# Mutating a nanobody against a bacterial Panacea domain

The nanobody covers a mostly helical surface of the bacterial antitoxin SocA-like Panacea domain-containing protein. Here a hydrophobic patch lies beside acidic side chains and the end of the target chain.

Target sequence: MLTAKQVAEYFLTKADPEVGDEISNLKLQKLCYYAQGFSLALYDRPLFSGEIQAWMHGPVIPEIYHCYKENGSKGISAPEGLDFSSYDEDTRELLDEVFDVYGQFSAWKLRNMTHEEAPWIDAWDPDRGASVITHASLGKFFKGRLNG

Starting nanobody: QVQLVETGGGLVQPGGSLRLSCTASGFLFVFYDMRWVRQAPGKGLEWLSGIDNVDGSTTYADSVKGRFTISRDNAKNTLYLQMNSLQPDDTAVYFCAAAKPISGVPGSDLSGVLYWGQGTQVTVSS

Co-folded model of the target and the binder:
């Protein structure tokens, strides 16, 4: 099981800086959210240990959000010198597939998609904010994606 | 090792029906757009239908629209093609294909195909 930061760093290195393809904090949150959801559905285990909360603009992993909040809405530069050889092959395959599918959407498109999905809808409380999106909620929704 | 294995082909009379299946292994099926493609004797490849991996939306070539139905079952890693009102011109080898999804384009052509099945023969004859 990875840390939330390890998942975020993997996605940041997938962006190709030579073509100006950088990932914003908002987009990073959504990519990590989808990766966790599919891990629970495909492997019946969490990908990473951090919790996910329902915020006004969709699911957020607070640990990751605070790591990159100084970037504001700007793209986040990939960290240098990272070695992913310790990530097992199933984990790298999942992260690559999530990036290939969801990484092509804008941050705002991903945000809007999550607003129509049960994990965010069921957890979002406009009076309280920041309610936890549980692994049970994620697993239920994303297993539904497997069935069609 | 990636595999796409088509089954369900065979000989059928004009006006008949067949259901093709394609079982996938060796990759994460749920993340791929899936397509059916055929090759009639002496012809090139003809894209027939596609199904989007994100929202499940479907597309069809004009030649099969209304007669063929694509569907998928991600839990079984299986793609289906229901073929009704078959005619002799439908005689071909039918291939299952897996492609990377392209945002805003439902996979209505052969671009982006990464994996091909070996094909199953469909023959429509009296």
């Amino acid at each position: 099981m990875l840390t939330a930061k390890q998942v975020a760093e993997y996605f940041l290195t997938k962006a190709d800086p030579e073509v100006g393809d950088e990932i914003s904090n908002l987009k990073l949150q959504k990519l990590c959210y989808y990766a966790q959801g599919f891990s629970l559905a495909l492997y019946d285990r969490p990908l990473f240990s951090g919790e996910i909360q329902a915020w006004m603009h969709g699911p957020v992993i607070p640990e990751i959000y605070h790591c990159y909040k100084e970037n504001g809405s700007k793209g986040i530069s990939a960290p240098e010198g990272l070695d992913f050889s310790s990530y097992d092959e199933d984990t790298r395959e999942l992260l690559d597939e999530v990036f290939d599918v969801y990484g092509q959407f804008s941050a705002w498109k991903l945000r809007n998609m999550t607003h129509e999905e049960a994990p965010w809808i069921d957890a979002w409380d406009p009076d309280r904010g920041a309610s936890v999106i549980t692994h049970a909620s994620l697993g239920k929704f994303f297993k539904g994606r497997l069935n069609g | 090792q990636v595999q796409l294995v088509e089954t369900g082909g065979g000989l059928v009379q004009p006006g008949g029906s067949l259901r093709l299946s394609c079982t996938a292994s060796g990759f994460l099926f749920v993340f791929y757009d899936m397509r059916w493609v055929r090759q009639a004797p002496g012809k090139g490849l003809e894209w027939l239908s596609g199904i989007d991996n994100v929202d499940g939306s479907t597309t069809y070539a004009d030649s099969v629209k209304g007669r063929f139905t694509i569907s998928r079952d991600n839990a079984k890693n299986t793609l289906y093609l229901q073929m009704n009102s078959l005619q002799p011109d439908d005689t071909a080898v039918y291939f299952c294909a897996a492609a990377k999804p392209i945002s805003g384009v439902p996979g209505s052509d052969l671009s982006g195909v990464l994996y091909w099945g070996q094909g199953t023969q469909v023959t429509v004859s009296s």

Every structure and binding effect described here is predicted by computer, not measured. Numbering runs sequentially along each chain and follows no antibody scheme. Each step mutates the template, meaning the best design so far, and is compared with it.

## Step 1

Problem: Binder Phe31 in CDR1 packs against target Phe38, Leu94, Glu97, Val98 and Val101, while Lys100 in CDR3 forms salt bridges with target Glu97 and Asp100. What follows from mutating phenylalanine 31 to histidine and lysine 100 to serine?

Solution: The variant ranks far worse and cannot be placed reliably. Burying a polar ring and removing salt bridges are both plausible costs.

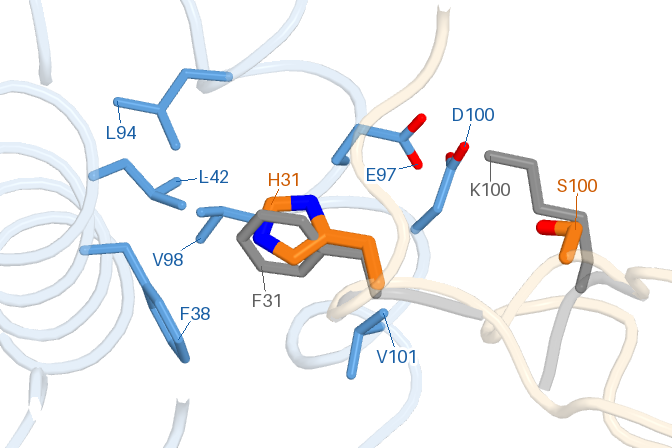
Phenylalanine 31 to histidine and lysine 100 to serine, overlaid on the template's pose near target Phe38, Glu97 and Asp100, with old side chains gray, new ones orange and target residues blue. Dashes in these pictures mark polar contacts in a single prediction; the text goes by what most predictions agree on, which may be fewer bonds.

## Step 2

Problem: Binder Val54 in CDR2 touches target Phe105, and its backbone hydrogen-bonds to Arg145. How does valine 54 to isoleucine fare alongside a mutation of the salt-bridging lysine 100 to arginine?

Solution: It is predicted to bind worse, with an uncertain pose. Both mutations preserve chemical character, so size or shape may matter.

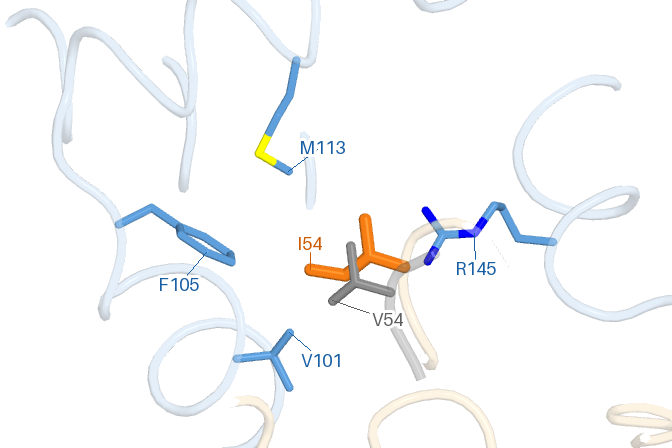
Valine 54 to isoleucine, near target Phe105 and Arg145.

## Step 3

Problem: At the same contacts with target Phe105 and the acidic pair, what about valine 54 to leucine with lysine 100 to arginine?

Solution: This variant ranks worse, and no dependable pose emerges. The arginine shared with step 2 could be responsible, as could the extra bulk at 54.

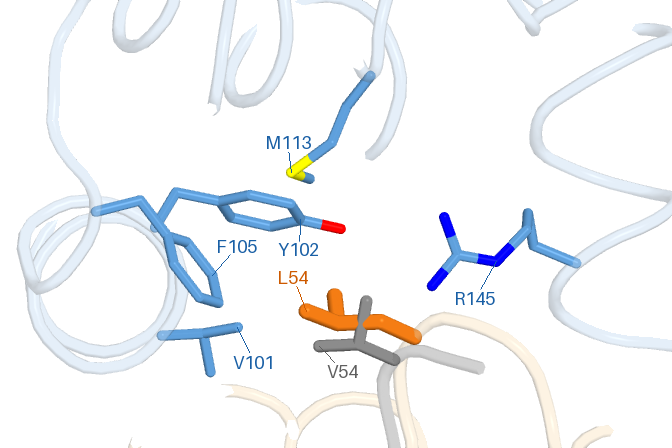
Valine 54 to leucine, near target Tyr102, Phe105 and Arg145.

## Step 4

Problem: The backbone of binder Asn53 in CDR2 hydrogen-bonds to target Arg145. What happens when asparagine 53 to phenylalanine accompanies phenylalanine 31 to histidine on the hydrophobic patch?

Solution: The pair is expected to reduce affinity greatly, and its placement is unresolved. Histidine 31 recurs from step 1, suggesting that the patch disfavors a polar ring.

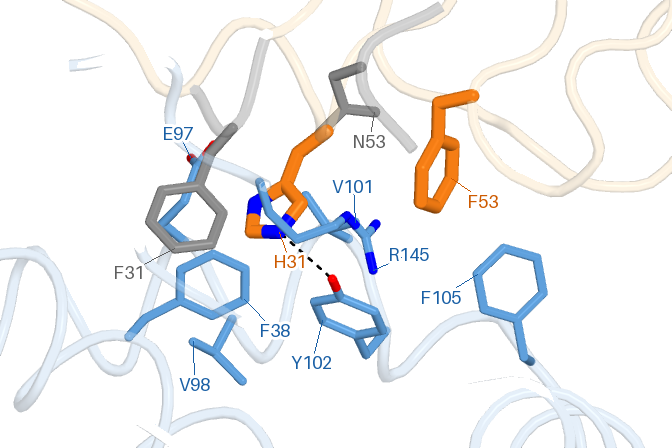
Phenylalanine 31 to histidine and asparagine 53 to phenylalanine, near target Phe38, Val101 and Arg145.

## Step 5

Problem: Binder Val30 in CDR1 rests against target Phe38 and Leu146, and binder Asn53 bonds to Arg145. How do valine 30 to leucine and asparagine 53 to tyrosine perform?

Solution: The variant is inferior by the score and lacks a trustworthy pose. Either larger side chain might crowd the interface.

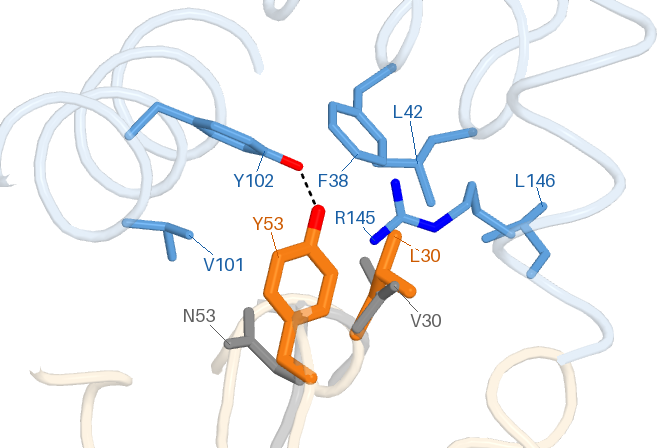
Valine 30 to leucine and asparagine 53 to tyrosine, near target Phe38, Arg145 and Leu146.

## Step 6

Problem: In CDR3, binder Pro101 contacts target Val101 and makes a backbone hydrogen bond to Gln104, which binder Ile102 only grazes. What do proline 101 to lysine and isoleucine 102 to proline do?

Solution: The variant ranks far better and becomes the template. Both new residues merely brush Gln104, while binder Asn53 loses its bond to Arg145 and binder Ser103 its packing against Gln104. These contacts do not explain the gain; moving the proline may favor a more suitable loop shape.

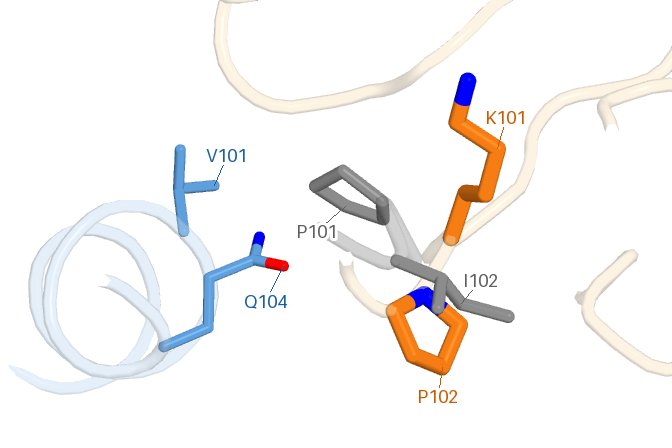
Proline 101 to lysine and isoleucine 102 to proline, near target Val101 and Gln104.

## Step 7

Problem: Binder Val54 lies against target Phe105, and binder Lys101 skims Gln104. What is the effect of valine 54 to leucine with lysine 101 to proline?

Solution: Binding is predicted to be worse. Leu54 keeps valine's contacts and adds target Val101 and Tyr102, while Pro101 hardly reaches Gln104. The leucine may fit too tightly, or consecutive prolines may constrain CDR3.

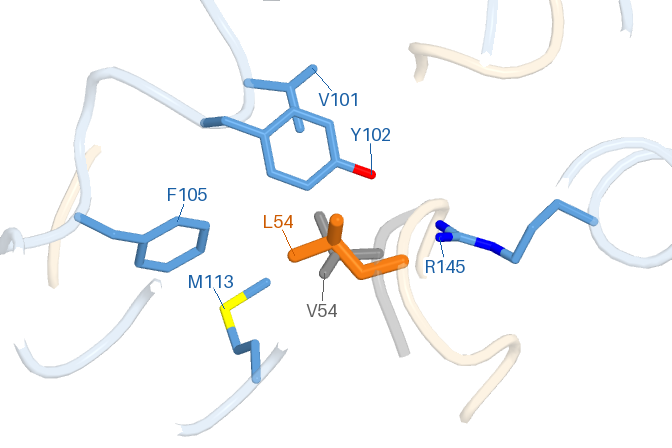
Valine 54 to leucine, near target Val101, Tyr102 and Phe105.

## Step 8

Problem: Binder Lys100 pairs with target Glu97 and Asp100, and the backbone of binder Ser103 in CDR3 bonds to Gln104. Where do lysine 100 to alanine and serine 103 to tryptophan rank?

Solution: They rank far worse, with no reliable model of the complex. Alanine cannot form salt bridges, and tryptophan may be too bulky.

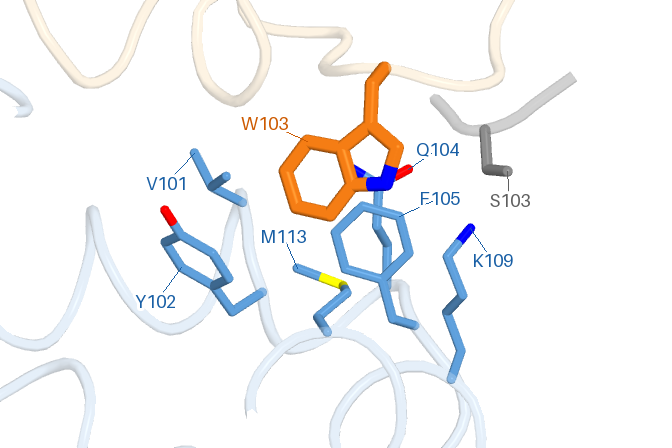
Serine 103 to tryptophan, overlaid on the template's pose near target Gln104 and Phe105.

## Step 9

Problem: Binder Asn53 now makes only glancing contact with target Val101 and Arg145, and Ser103 offers just its backbone bond. What comes of asparagine 53 to valine and serine 103 to isoleucine?

Solution: They are expected to enhance affinity, and both enter the template. Val53 packs against target Val101, while Ile103 keeps the bond and covers Gln104 and Phe105. Binder Leu28 also picks up contact with Glu97. Burying more nonpolar surface probably helps, though neither mutation is tested alone.

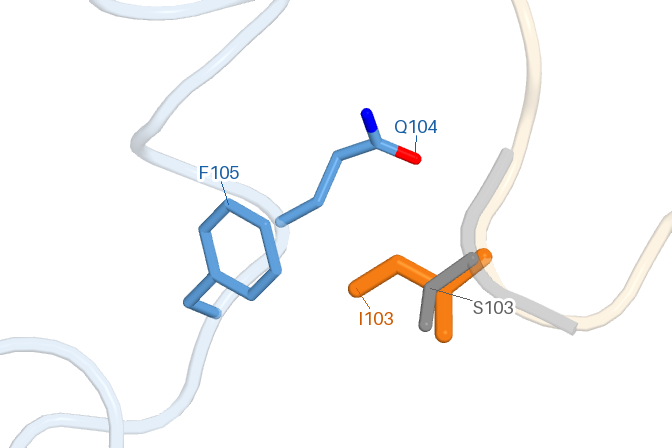
Serine 103 to isoleucine, beside target Gln104 and Phe105.

## Step 10

Problem: With binder Val53 on target Val101 and binder Ile103 on Gln104 and Phe105, how do valine 53 to lysine and isoleucine 103 to aspartate compare?

Solution: The result is inferior by the score. Lys53 still meets Val101, and Asp103 retains the backbone bond and Phe105 contact but stops packing against Gln104. Charges beside nonpolar residues likely pay a penalty for shedding water.

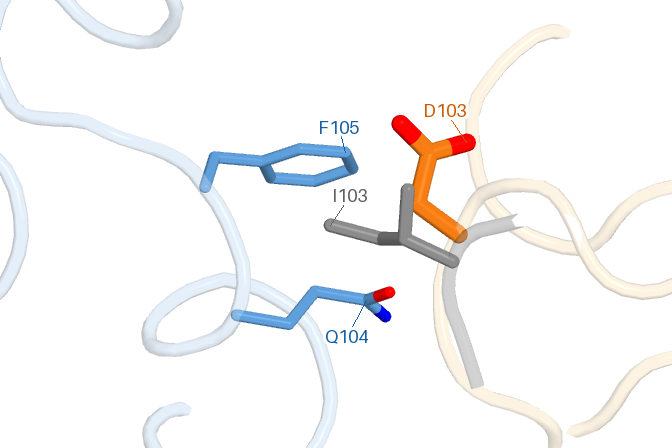
Isoleucine 103 to aspartate, beside target Gln104 and Phe105.

## Step 11

Problem: Binder Phe31 still occupies the target's hydrophobic patch, and Lys100 bridges its acidic pair. What results from phenylalanine 31 to arginine and lysine 100 to asparagine?

Solution: The variant is predicted to bind far worse, and its pose is doubtful. It probably puts a charge among nonpolar residues while removing one that suits the acids.

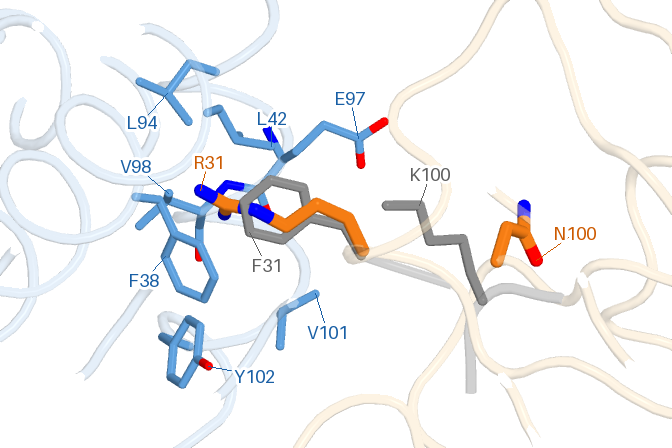
Phenylalanine 31 to arginine and lysine 100 to asparagine, overlaid on the template's pose near target Phe38, Leu94 and Glu97.

## Step 12

Problem: Binder Tyr32 in CDR1 packs against and hydrogen-bonds to target Glu97, while binder Ile103 covers Gln104 and Phe105. How do tyrosine 32 to leucine and isoleucine 103 to methionine fare?

Solution: A large reduction in affinity is expected. Met103 preserves isoleucine's contacts, but Leu32 makes no lasting contact, so losing the tyrosine is the likelier cause.

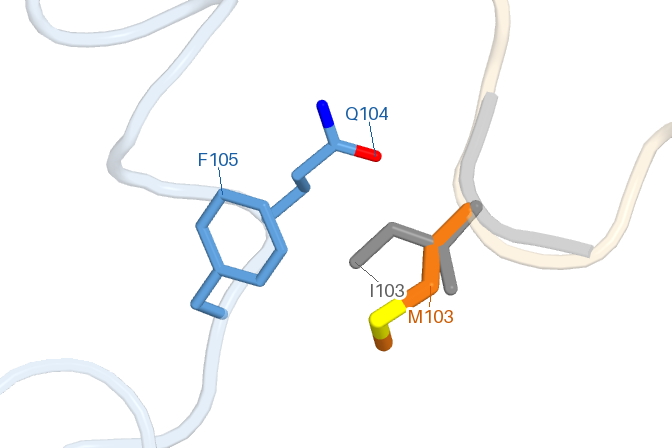
Isoleucine 103 to methionine, beside target Gln104 and Phe105.

## Step 13

Problem: Binder Pro102 lightly touches target Gln104, and its neighbor Ile103 sits on Gln104 and Phe105. What about proline 102 to isoleucine with isoleucine 103 to leucine?

Solution: The variant is superior by the score and becomes the template. Its contacts are unchanged and leave the gain unexplained. Leucine may fit more closely, or the loop may relax without proline.

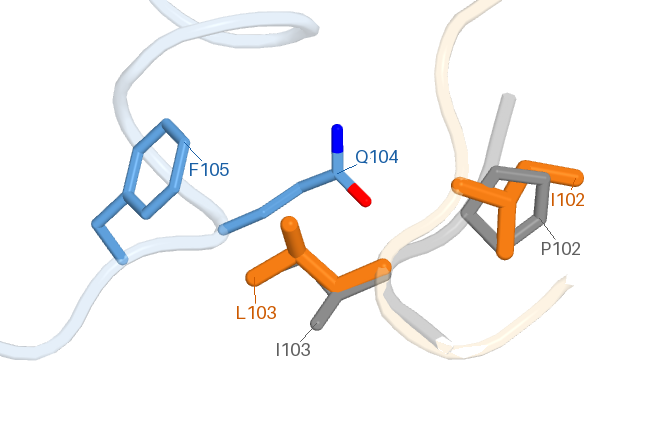
Proline 102 to isoleucine and isoleucine 103 to leucine, beside target Gln104 and Phe105.

## Step 14

Problem: Binder Val54 and Leu103 both touch target Phe105. What follows from valine 54 to phenylalanine and leucine 103 to asparagine?

Solution: This pair ranks far worse. Phe54 adds contact with target Val101, whereas Asn103 holds Gln104 but loses Phe105. Lost nonpolar packing at 103, crowding at 54, or both could account for it.

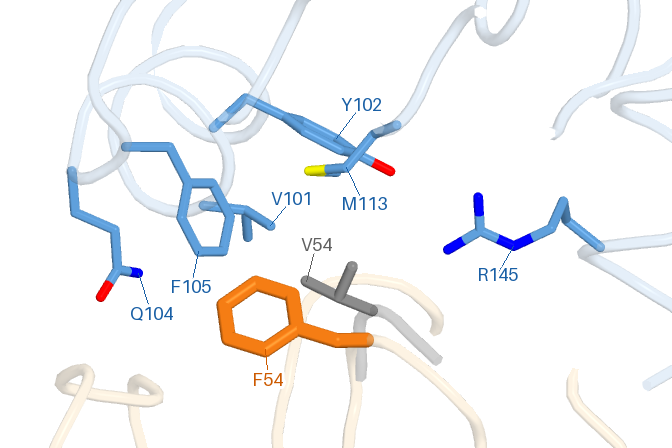
Valine 54 to phenylalanine, near target Val101, Phe105 and Arg145.

## Step 15

Problem: Binder Phe31 sits on the hydrophobic patch, and both it and Tyr32 contact target Glu97. What do phenylalanine 31 to aspartate and tyrosine 32 to lysine do?

Solution: Predicted binding is far worse, without a credible pose. Aspartate would bring negative charge onto a nonpolar surface next to Glu97, a likely mismatch.

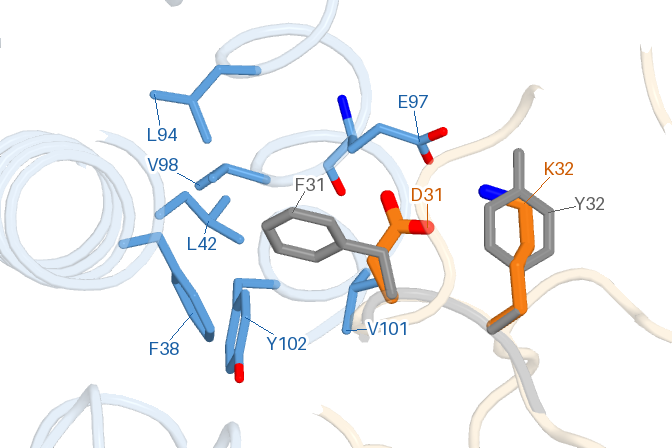
Phenylalanine 31 to aspartate and tyrosine 32 to lysine, overlaid on the template's pose near target Phe38, Glu97 and Val98.

## Step 16

Problem: Binder Tyr32 bonds to target Glu97, while binder Gly107 in CDR3 has no stable contact. How does tyrosine 32 to lysine fare with glycine 107 to leucine?

Solution: It ranks about the same, so the template stays. Lys32 forms a salt bridge with Glu97, but binder Lys100 loses its own bridge there and its packing against Asp100. Leu107 makes no persistent contact. One lysine may simply displace the other, and this tolerance points to aspartate as the main cost in step 15.

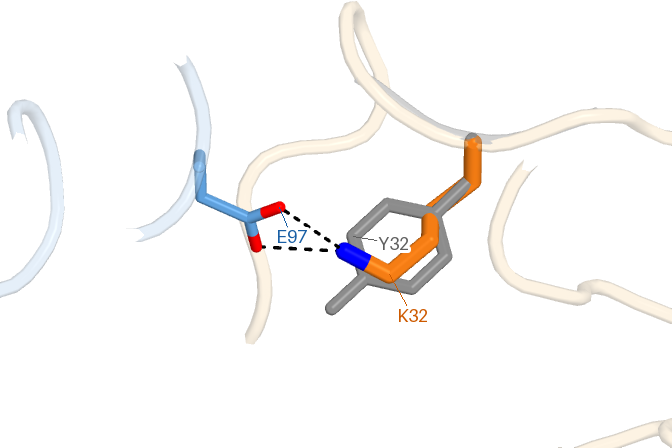
Tyrosine 32 to lysine, beside target Glu97.

## The resulting design

The best design comes from step 13 and ranks far better than the start. It carries asparagine 53 to valine, proline 101 to lysine and serine 103 to leucine, with position 102 back at isoleucine.

Final nanobody: QVQLVETGGGLVQPGGSLRLSCTASGFLFVFYDMRWVRQAPGKGLEWLSGIDVVDGSTTYADSVKGRFTISRDNAKNTLYLQMNSLQPDDTAVYFCAAAKKILGVPGSDLSGVLYWGQGTQVTVSS

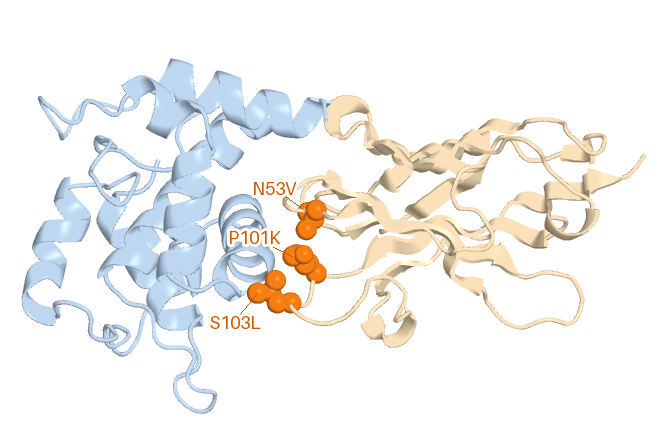
The final complex, with the target pale blue, the binder pale orange and side chains that differ from the start as orange spheres.

## What this target wants

The predictions favor phenylalanine at binder position 31 on the hydrophobic patch, flanked by Leu28 and Val30. They favor lysine at 100 for target Glu97 and Asp100, and a partner for Glu97 at 32, either tyrosine or apparently lysine. Around target Val101 and Phe105, the preferred designs have compact valines at 53 and 54 and a branched nonpolar residue such as leucine at 103. The backbones of binder Lys101 and Leu103 bond to target Gln104, while framework Asn74 and Ala75 hold the target backbone at Arg145 and Leu146.

Because the mutations come in pairs, individual effects remain inferences. With that caution, the predictions argue against polar or charged residues at 31, leucine at 32, larger side chains at 54, replacing Lys100, and polar or very bulky residues at 103.